User: The target is a bacterial WG repeat-containing protein.

Target sequence: MLNEITLIMAKKDDLWGVINLKGETVVNFEFKEVTVHEDFDLIQVENESGVGFYDTNGKKLVPCSYKDSKRPFGYNHIPVLNEFWGLIDRNGNYIIKDNYLDIEGFINRNMIFLKNVEKKWGAVNVNLNLIIPFVYDDIRIVW

Starting minibinder sequence: MKKYIEKDGALDFEYDEDLEYISATNSDNIPLVLNPDGQLAILFADDKISDEEFDEIAAKGRELLKELQ

Computed backbone of the complex, before any changes:
Amino acid sequence: MLNEITLIMAKKDDLWGVINLKGETVVNFEFKEVTVHEDFDLIQVENESGVGFYDTNGKKLVPCSYKDSKRPFGYNHIPVLNEFWGLIDRNGNYIIKDNYLDIEGFINRNMIFLKNVEKKWGAVNVNLNLIIPFVYDDIRIVW
Amino acid sequence: MKKYIEKDGALDFEYDEDLEYISATNSDNIPLVLNPDGQLAILFADDKISDEEFDEIAAKGRELLKELQ
């Protein structure tokens, strides 16, 4: 129903926010950076405390606390960095604990690529079933 | 589960019905995975794969995915 809503990233007084096509504020102008992932119903925000997430209706999903993130791998698959990379859902619950040096994933697919602390790449599904053993030094992905 | 499909040159191709991807390995055990959306990953150990080899393997994998659907 709401897939037709188009969001506009906007900056006011050197702070970023998000407005809709009617000019209504969806995310307040209080962030040093915002990134809209409308295809995943996510708005990434960043303040002094770190990276957090809203939905495209302006509901706060995850408070700002992470050091970094990447493009989501799906509606409910959000890569986040603290000391290490992990994967969270839209409620901020870890699907994959933050134990990895790096993370990548297929978009809207059940395959997550992880670099472990031994600097080896492998792949798992979101239930942590092993798909590719952690024995590879590098990875090349095309989406 | 994984099913062996065929050997094409030095490559062994398998299809995973549950995860919907084709995997390919050559004699150097370089896994390549490809799904029906055309997303592709190669994992490798110090060995490099040329862009041409990458494209040829991906093209074969896409062909096999099409035949399985």

Expert: Every structure and binding effect discussed here is computed rather than measured.

User: The first step changes the binder's phenylalanine 44 to tryptophan and alanine 45 to lysine. What happens?

Expert: It is a large predicted gain and becomes the running best. Trp44 keeps its strand's backbone hydrogen bonds to target Asp137 and Asp138, and its larger ring extends the packing to Arg140. Lys45 lies against target Val135 and Tyr136, whereas alanine hardly reached the surface. Either longer side chain could contribute.

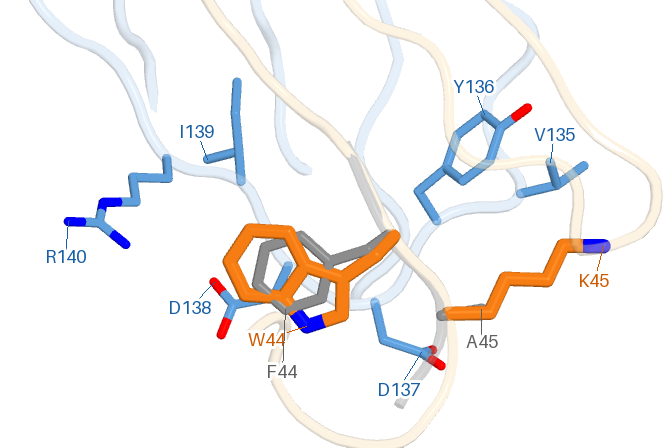
Phenylalanine 44 to tryptophan and alanine 45 to lysine, with old side chains gray, new ones orange and target Val135 through Arg140 blue. Only one of the repeated predictions is pictured each time, with dashes for its possible hydrogen bonds; the text follows the consensus of the predictions, so the two can differ.

User: What about proline 36 to tryptophan with leucine 40 to valine?

Expert: The pair is expected to hurt and is dropped. Loop position 36 still only grazes target Arg109, and strand position 40 keeps its backbone bond to target Val142, so the contacts leave the loss unexplained.

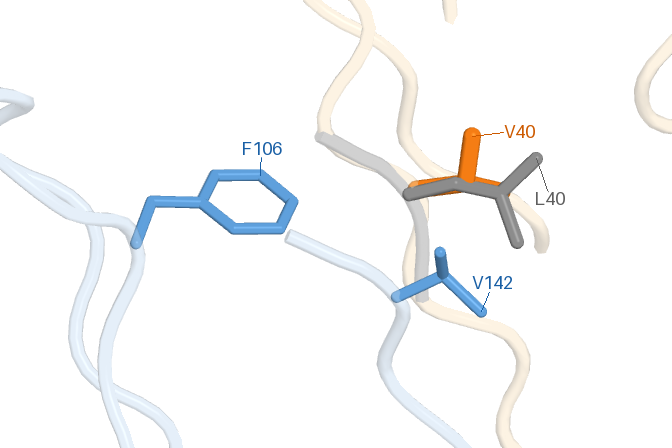
Leucine 40 to valine, near target Phe106 and Val142.

User: And glycine 38 to serine, leucine 43 to glutamate and lysine 45 to histidine?

Expert: These are computed to be highly unfavorable, so the running best stands. No reliable bound arrangement emerges. Leu43 had nestled among target Phe113, Trp121, Ile132, Tyr136 and Ile139, where burying a charge is probably costly, though the other two strand mutations may contribute.

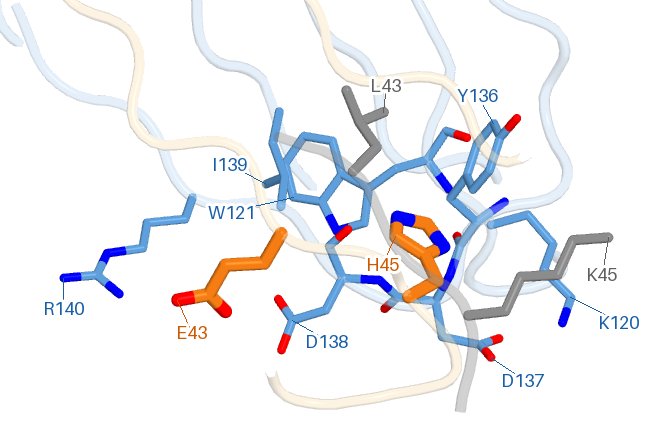
Leucine 43 to glutamate and lysine 45 to histidine, overlaid on the earlier pose near target Trp121, Tyr136 and Ile139.

User: How do glutamate 20 to arginine, aspartate 37 to histidine and glutamine 39 to proline fare?

Expert: They bring a large predicted loss and are discarded, with the binder's placement uncertain. Both acids had formed salt bridges with target Arg109, which an arginine could repel. Gln39 had hydrogen-bonded to the backbone of target Ile107, something proline cannot reproduce.

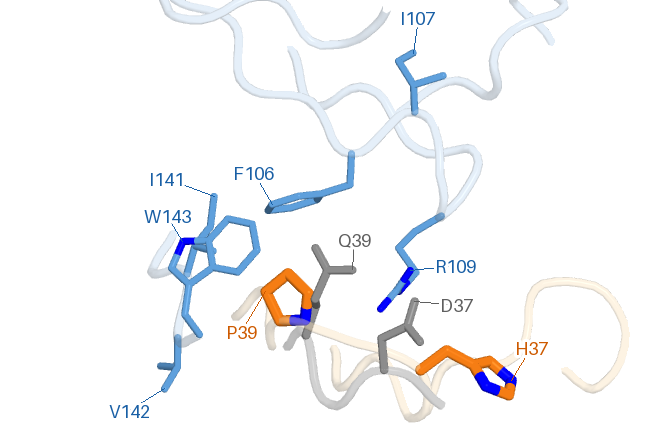
Glutamine 39 to proline and aspartate 37 to histidine, near target Ile107, Arg109 and Trp143.

User: Next comes leucine 40 to phenylalanine with leucine 43 to isoleucine.

Expert: This step is predicted to be strongly deleterious and is not kept. Phe40 adds packing against target Val142, but Ile43 retains only target Trp121 and Tyr136, losing Phe113, Ile132 and Ile139. Branching nearer the backbone may fit this hydrophobic patch poorly.

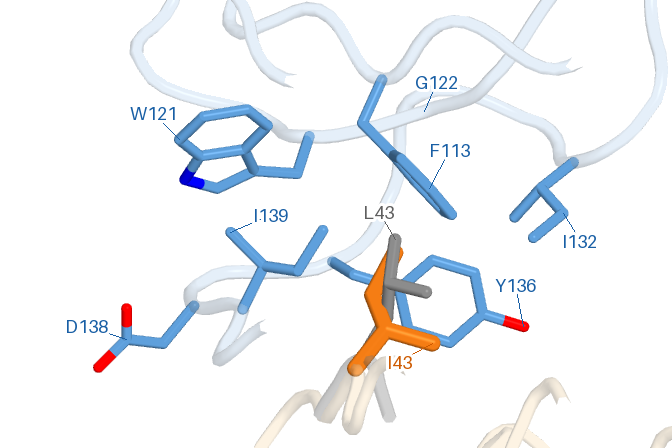
Leucine 43 to isoleucine, among target Phe113, Trp121, Ile132, Tyr136 and Ile139.

User: What about glutamine 39 to glutamate and lysine 45 to alanine?

Expert: They are expected to hurt badly and are dropped. The complex cannot be modelled with confidence. Glutamate lacks the amide that lets Gln39 donate a hydrogen bond, and it would put charge beside target Phe106 and Trp143. Alanine also shortens the side chain that reached target Val135.

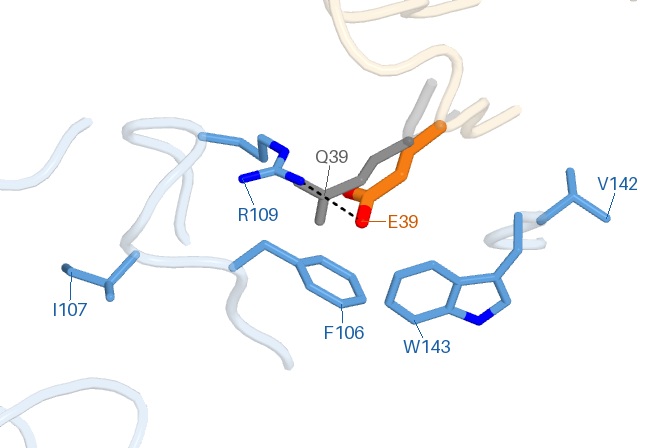
Glutamine 39 to glutamate, beside target Phe106, Ile107 and Trp143.

User: And leucine 43 to threonine with phenylalanine 54 to glutamine?

Expert: A large predicted loss leaves the running best unchanged, and the variant has no dependable binding geometry. Leu43 had filled the hydrophobic patch, while Phe54, on the helix, had covered target Arg140 and Val142. Smaller polar replacements probably give up packing in both places.

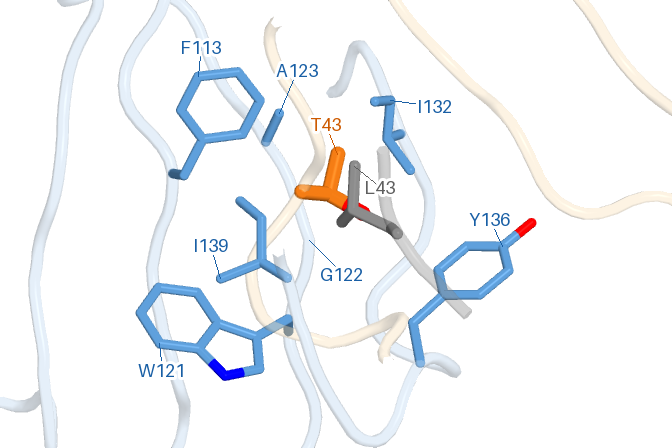
Leucine 43 to threonine, overlaid on the earlier pose among target Phe113, Trp121 and Tyr136.

User: What do aspartate 12 to threonine and serine 50 to threonine do?

Expert: They are predicted to be beneficial and join the running best. Neither threonine touches the target steadily, and loop residue Ser50 had only brushed target Arg140, so contacts offer no explanation. Threonine's preference for strands might matter at position 12.

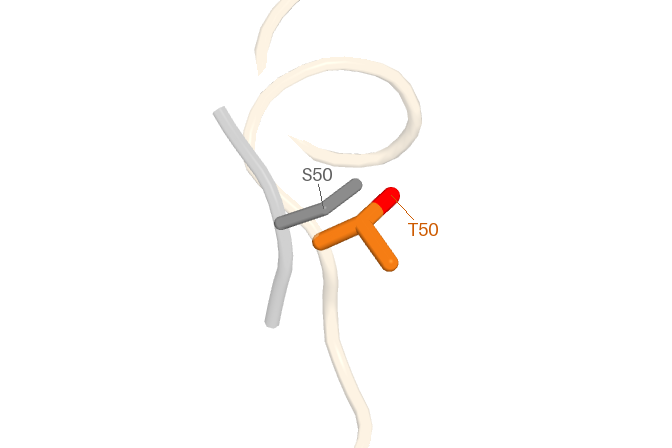
Serine 50 to threonine, with no target residue close enough to draw.

User: How about serine 27 to glutamate, isoleucine 30 to leucine and proline 31 to asparagine?

Expert: The trio is computed to be favorable and is carried forward. Strand residue Asn31 meets target Ile132 as well as the Tyr136 that proline touched, while Glu27 and Leu30 skim that tyrosine. Binder Ile42 gains packing against target Arg140, although binder Asn29 loses a backbone hydrogen bond to Tyr136. Removing proline may relax the strand, but no mutation is isolated.

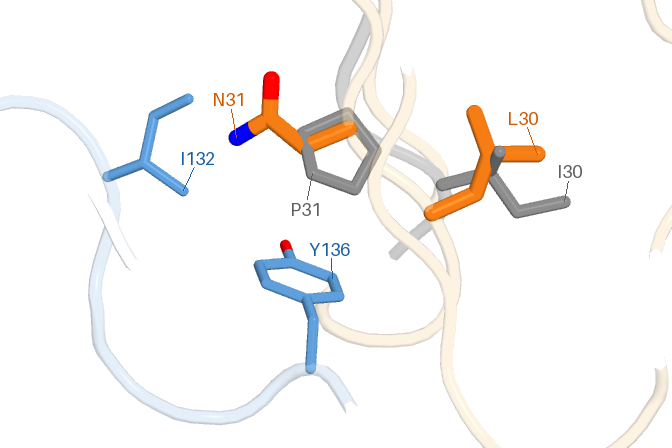
Proline 31 to asparagine and isoleucine 30 to leucine, near target Ile132 and Tyr136.

User: Next are isoleucine 5 to valine, tyrosine 21 to threonine and aspartate 37 to glutamate.

Expert: This combination is predicted to be severely deleterious and is set aside. With no trustworthy pose, only the old contacts offer clues. Ile5 had no steady ones, Tyr21 rested on target Met111 and Ile131, and Asp37 paired with target Arg109. Losing the aromatic ring is one plausible cost.

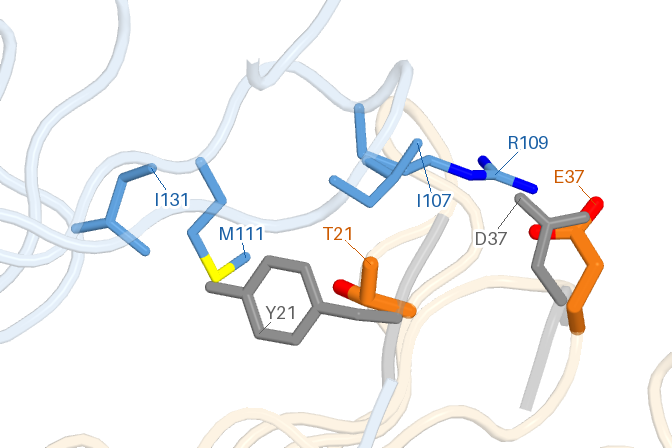
Tyrosine 21 to threonine and aspartate 37 to glutamate, overlaid on the earlier pose near target Arg109, Met111 and Ile131.

User: And serine 23 to threonine with isoleucine 49 to valine?

Expert: That is a predicted loss, so neither stays. Strand position 23 and loop position 49 make no lasting target contact before or after. Binder Val33 loses its packing against target Phe113, suggesting an indirect shift.

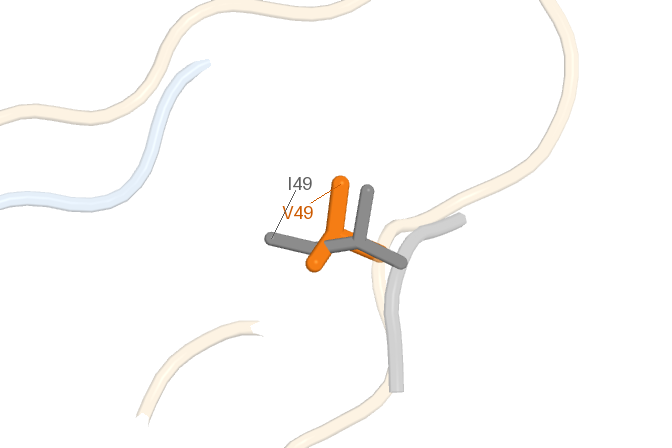
Isoleucine 49 to valine, with no target residue within drawing range.

User: What follows from aspartate 37 to glutamate and phenylalanine 54 to isoleucine?

Expert: The result is computed to be very unfavorable, and the running best holds. Glu37 preserves the salt bridge to target Arg109. Ile54, however, scarcely reaches target Arg140, and binder Ile42 loses its packing there too. Exposing that arginine's long side chain may explain the decline.

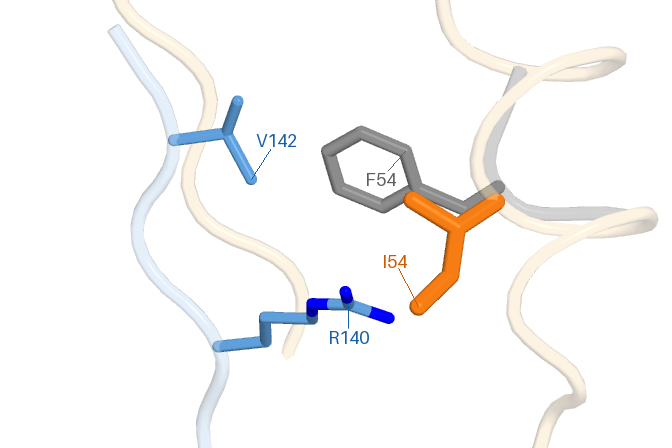
Phenylalanine 54 to isoleucine, near target Arg140 and Val142.

User: What about tyrosine 21 to phenylalanine, asparagine 29 to glutamine and leucine 40 to proline?

Expert: Together they are expected to hurt greatly and are rejected, with no clear docking arrangement. Leu40 had a backbone hydrogen bond to target Val142, and proline, lacking an amide hydrogen, probably disrupts that strand pairing. The other mutations are chemically milder, but their share is unknown.

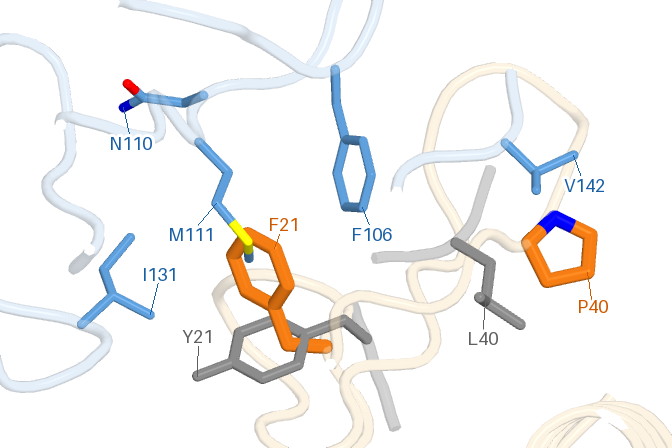
Tyrosine 21 to phenylalanine and leucine 40 to proline, overlaid on the earlier pose near target Met111, Ile131 and Val142.

User: And tyrosine 21 to threonine, aspartate 37 to glutamate and lysine 45 to aspartate?

Expert: They are predicted to be deleterious and are not adopted. Thr21 loses target Met111 and Ile131, while Glu37 keeps its salt bridge. Asp45 trades packing for likely repulsion from target Asp137. Binder Val33 and Asn35 also lose target Ile132 and Arg109, respectively. The contacts don't explain why the earlier step containing Thr21 and Glu37 fares worse still.

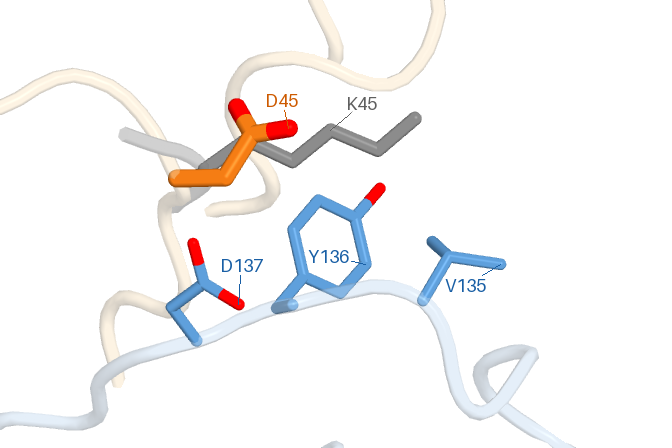
Lysine 45 to aspartate, beside target Val135, Tyr136 and Asp137.

User: How do lysine 3 to tyrosine and asparagine 29 to lysine fare?

Expert: They are expected to help, giving a new running best. Both sit on strands, where position 3 still lacks steady target contact and position 29 still just brushes target Tyr136. The contacts reveal no reason for the gain.

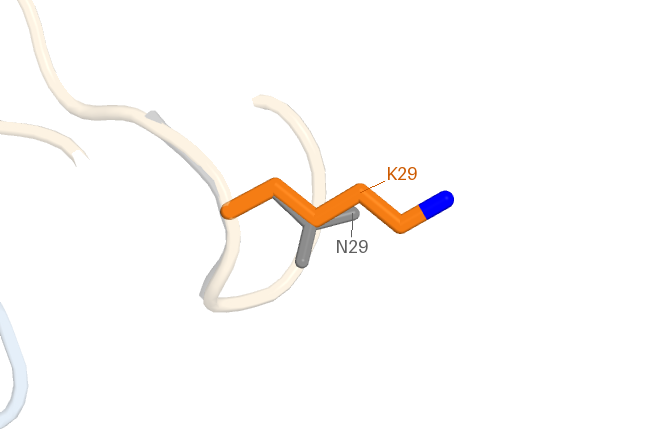
Asparagine 29 to lysine, with no target residue near enough to show.

User: What about glutamine 39 to asparagine with tryptophan 44 to tyrosine?

Expert: The predicted loss is large, and both are dropped. The shorter Asn39 keeps target Phe106 but loses Trp143 and Ile107, including the hydrogen bond. Tyr44 retains the backbone pairing and adds a hydrogen bond to target Asp138, yet no longer reaches Arg140. Elsewhere, binder Leu43 gains target Gly122 and binder Val33 loses target Ile132. Reduced reach at either mutated position could be responsible.

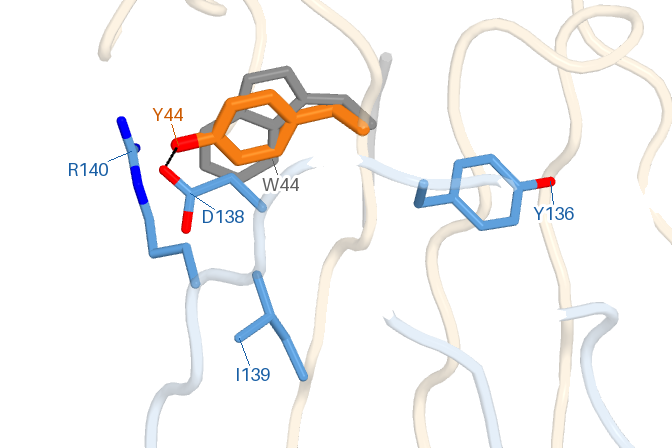
Tryptophan 44 to tyrosine, near target Asp138, Ile139 and Arg140.

User: And leucine 19 to histidine with leucine 40 to valine?

Expert: This step is predicted to be neutral, so the running best stays. Loop residue His19 keeps target Ile131 and adds a hydrogen bond to target Asn125. Val40 preserves its backbone bond, and binder Leu43 picks up target Gly122. The additions may count for little, or offset a cost of valine.

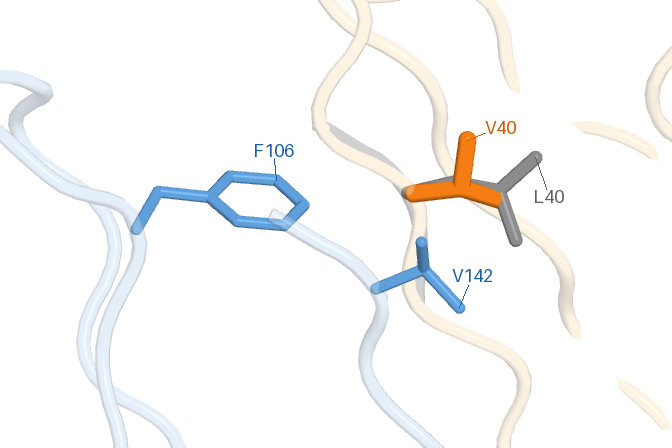
Leucine 40 to valine, beside target Phe106 and Val142.

User: What do leucine 40 to phenylalanine and lysine 45 to leucine do?

Expert: They are computed to be strongly unfavorable and are discarded. Phe40 again adds packing against target Val142, position 45 shifts from target Val135 to Tyr136, and binder Ile42 loses its packing against target Arg140. Both steps containing Phe40 fare badly, so its bulk may be unwelcome, though it never appears alone.

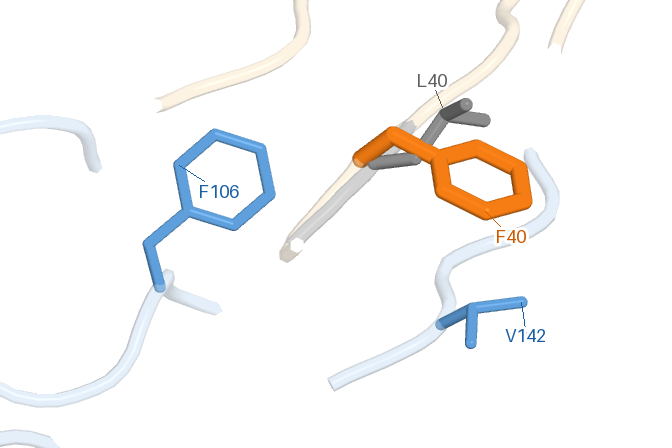
Leucine 40 to phenylalanine, beside target Phe106 and Val142.

User: Which design is best overall?

Expert: The best design is: MKYYIEKDGALTFEYDEDLEYISATNEDKLNLVLNPDGQLAILWKDDKITDEEFDEIAAKGRELLKELQ

It carries Tyr3, Thr12, Glu27, Lys29, Leu30, Asn31, Trp44, Lys45 and Thr50. Its interface is confidently modelled, and its predicted gain over the start is large.

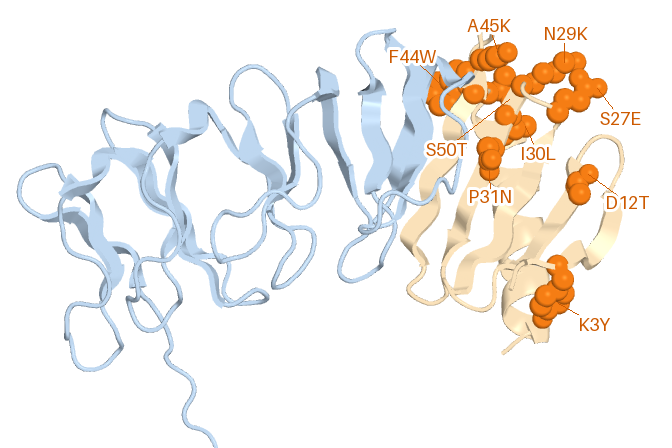
The final complex, with the target pale blue, the binder pale orange and side chains that differ from the start as orange spheres.

User: What does this target want from a binder?

Expert: The predictions favor a binder strand whose positions 40, 42 and 44 pair with the target backbone from Asp137 to Val142. Side-chain preferences are inferences, since the mutations come in groups. Along that strand, the favored choices are leucine at 43 for the hydrophobic patch around target Phe113 and Trp121, glutamine at 39 to reach the backbone of target Ile107, tryptophan at 44 against target Arg140, and lysine at 45 against target Val135.

Around it, they favor aromatic rings at 21 and 54, covering target Met111 and Arg140, and compact side chains at 31 and 33 near target Ile132. Binder Glu20 and Asp37 complement target Arg109, as binder Asp51 does target Arg140.

They disfavor proline in the pairing strand, polar or beta-branched residues at 43, acids at 39 or 45, smaller side chains at 21, 39, 44 or 54, and possibly phenylalanine at 40.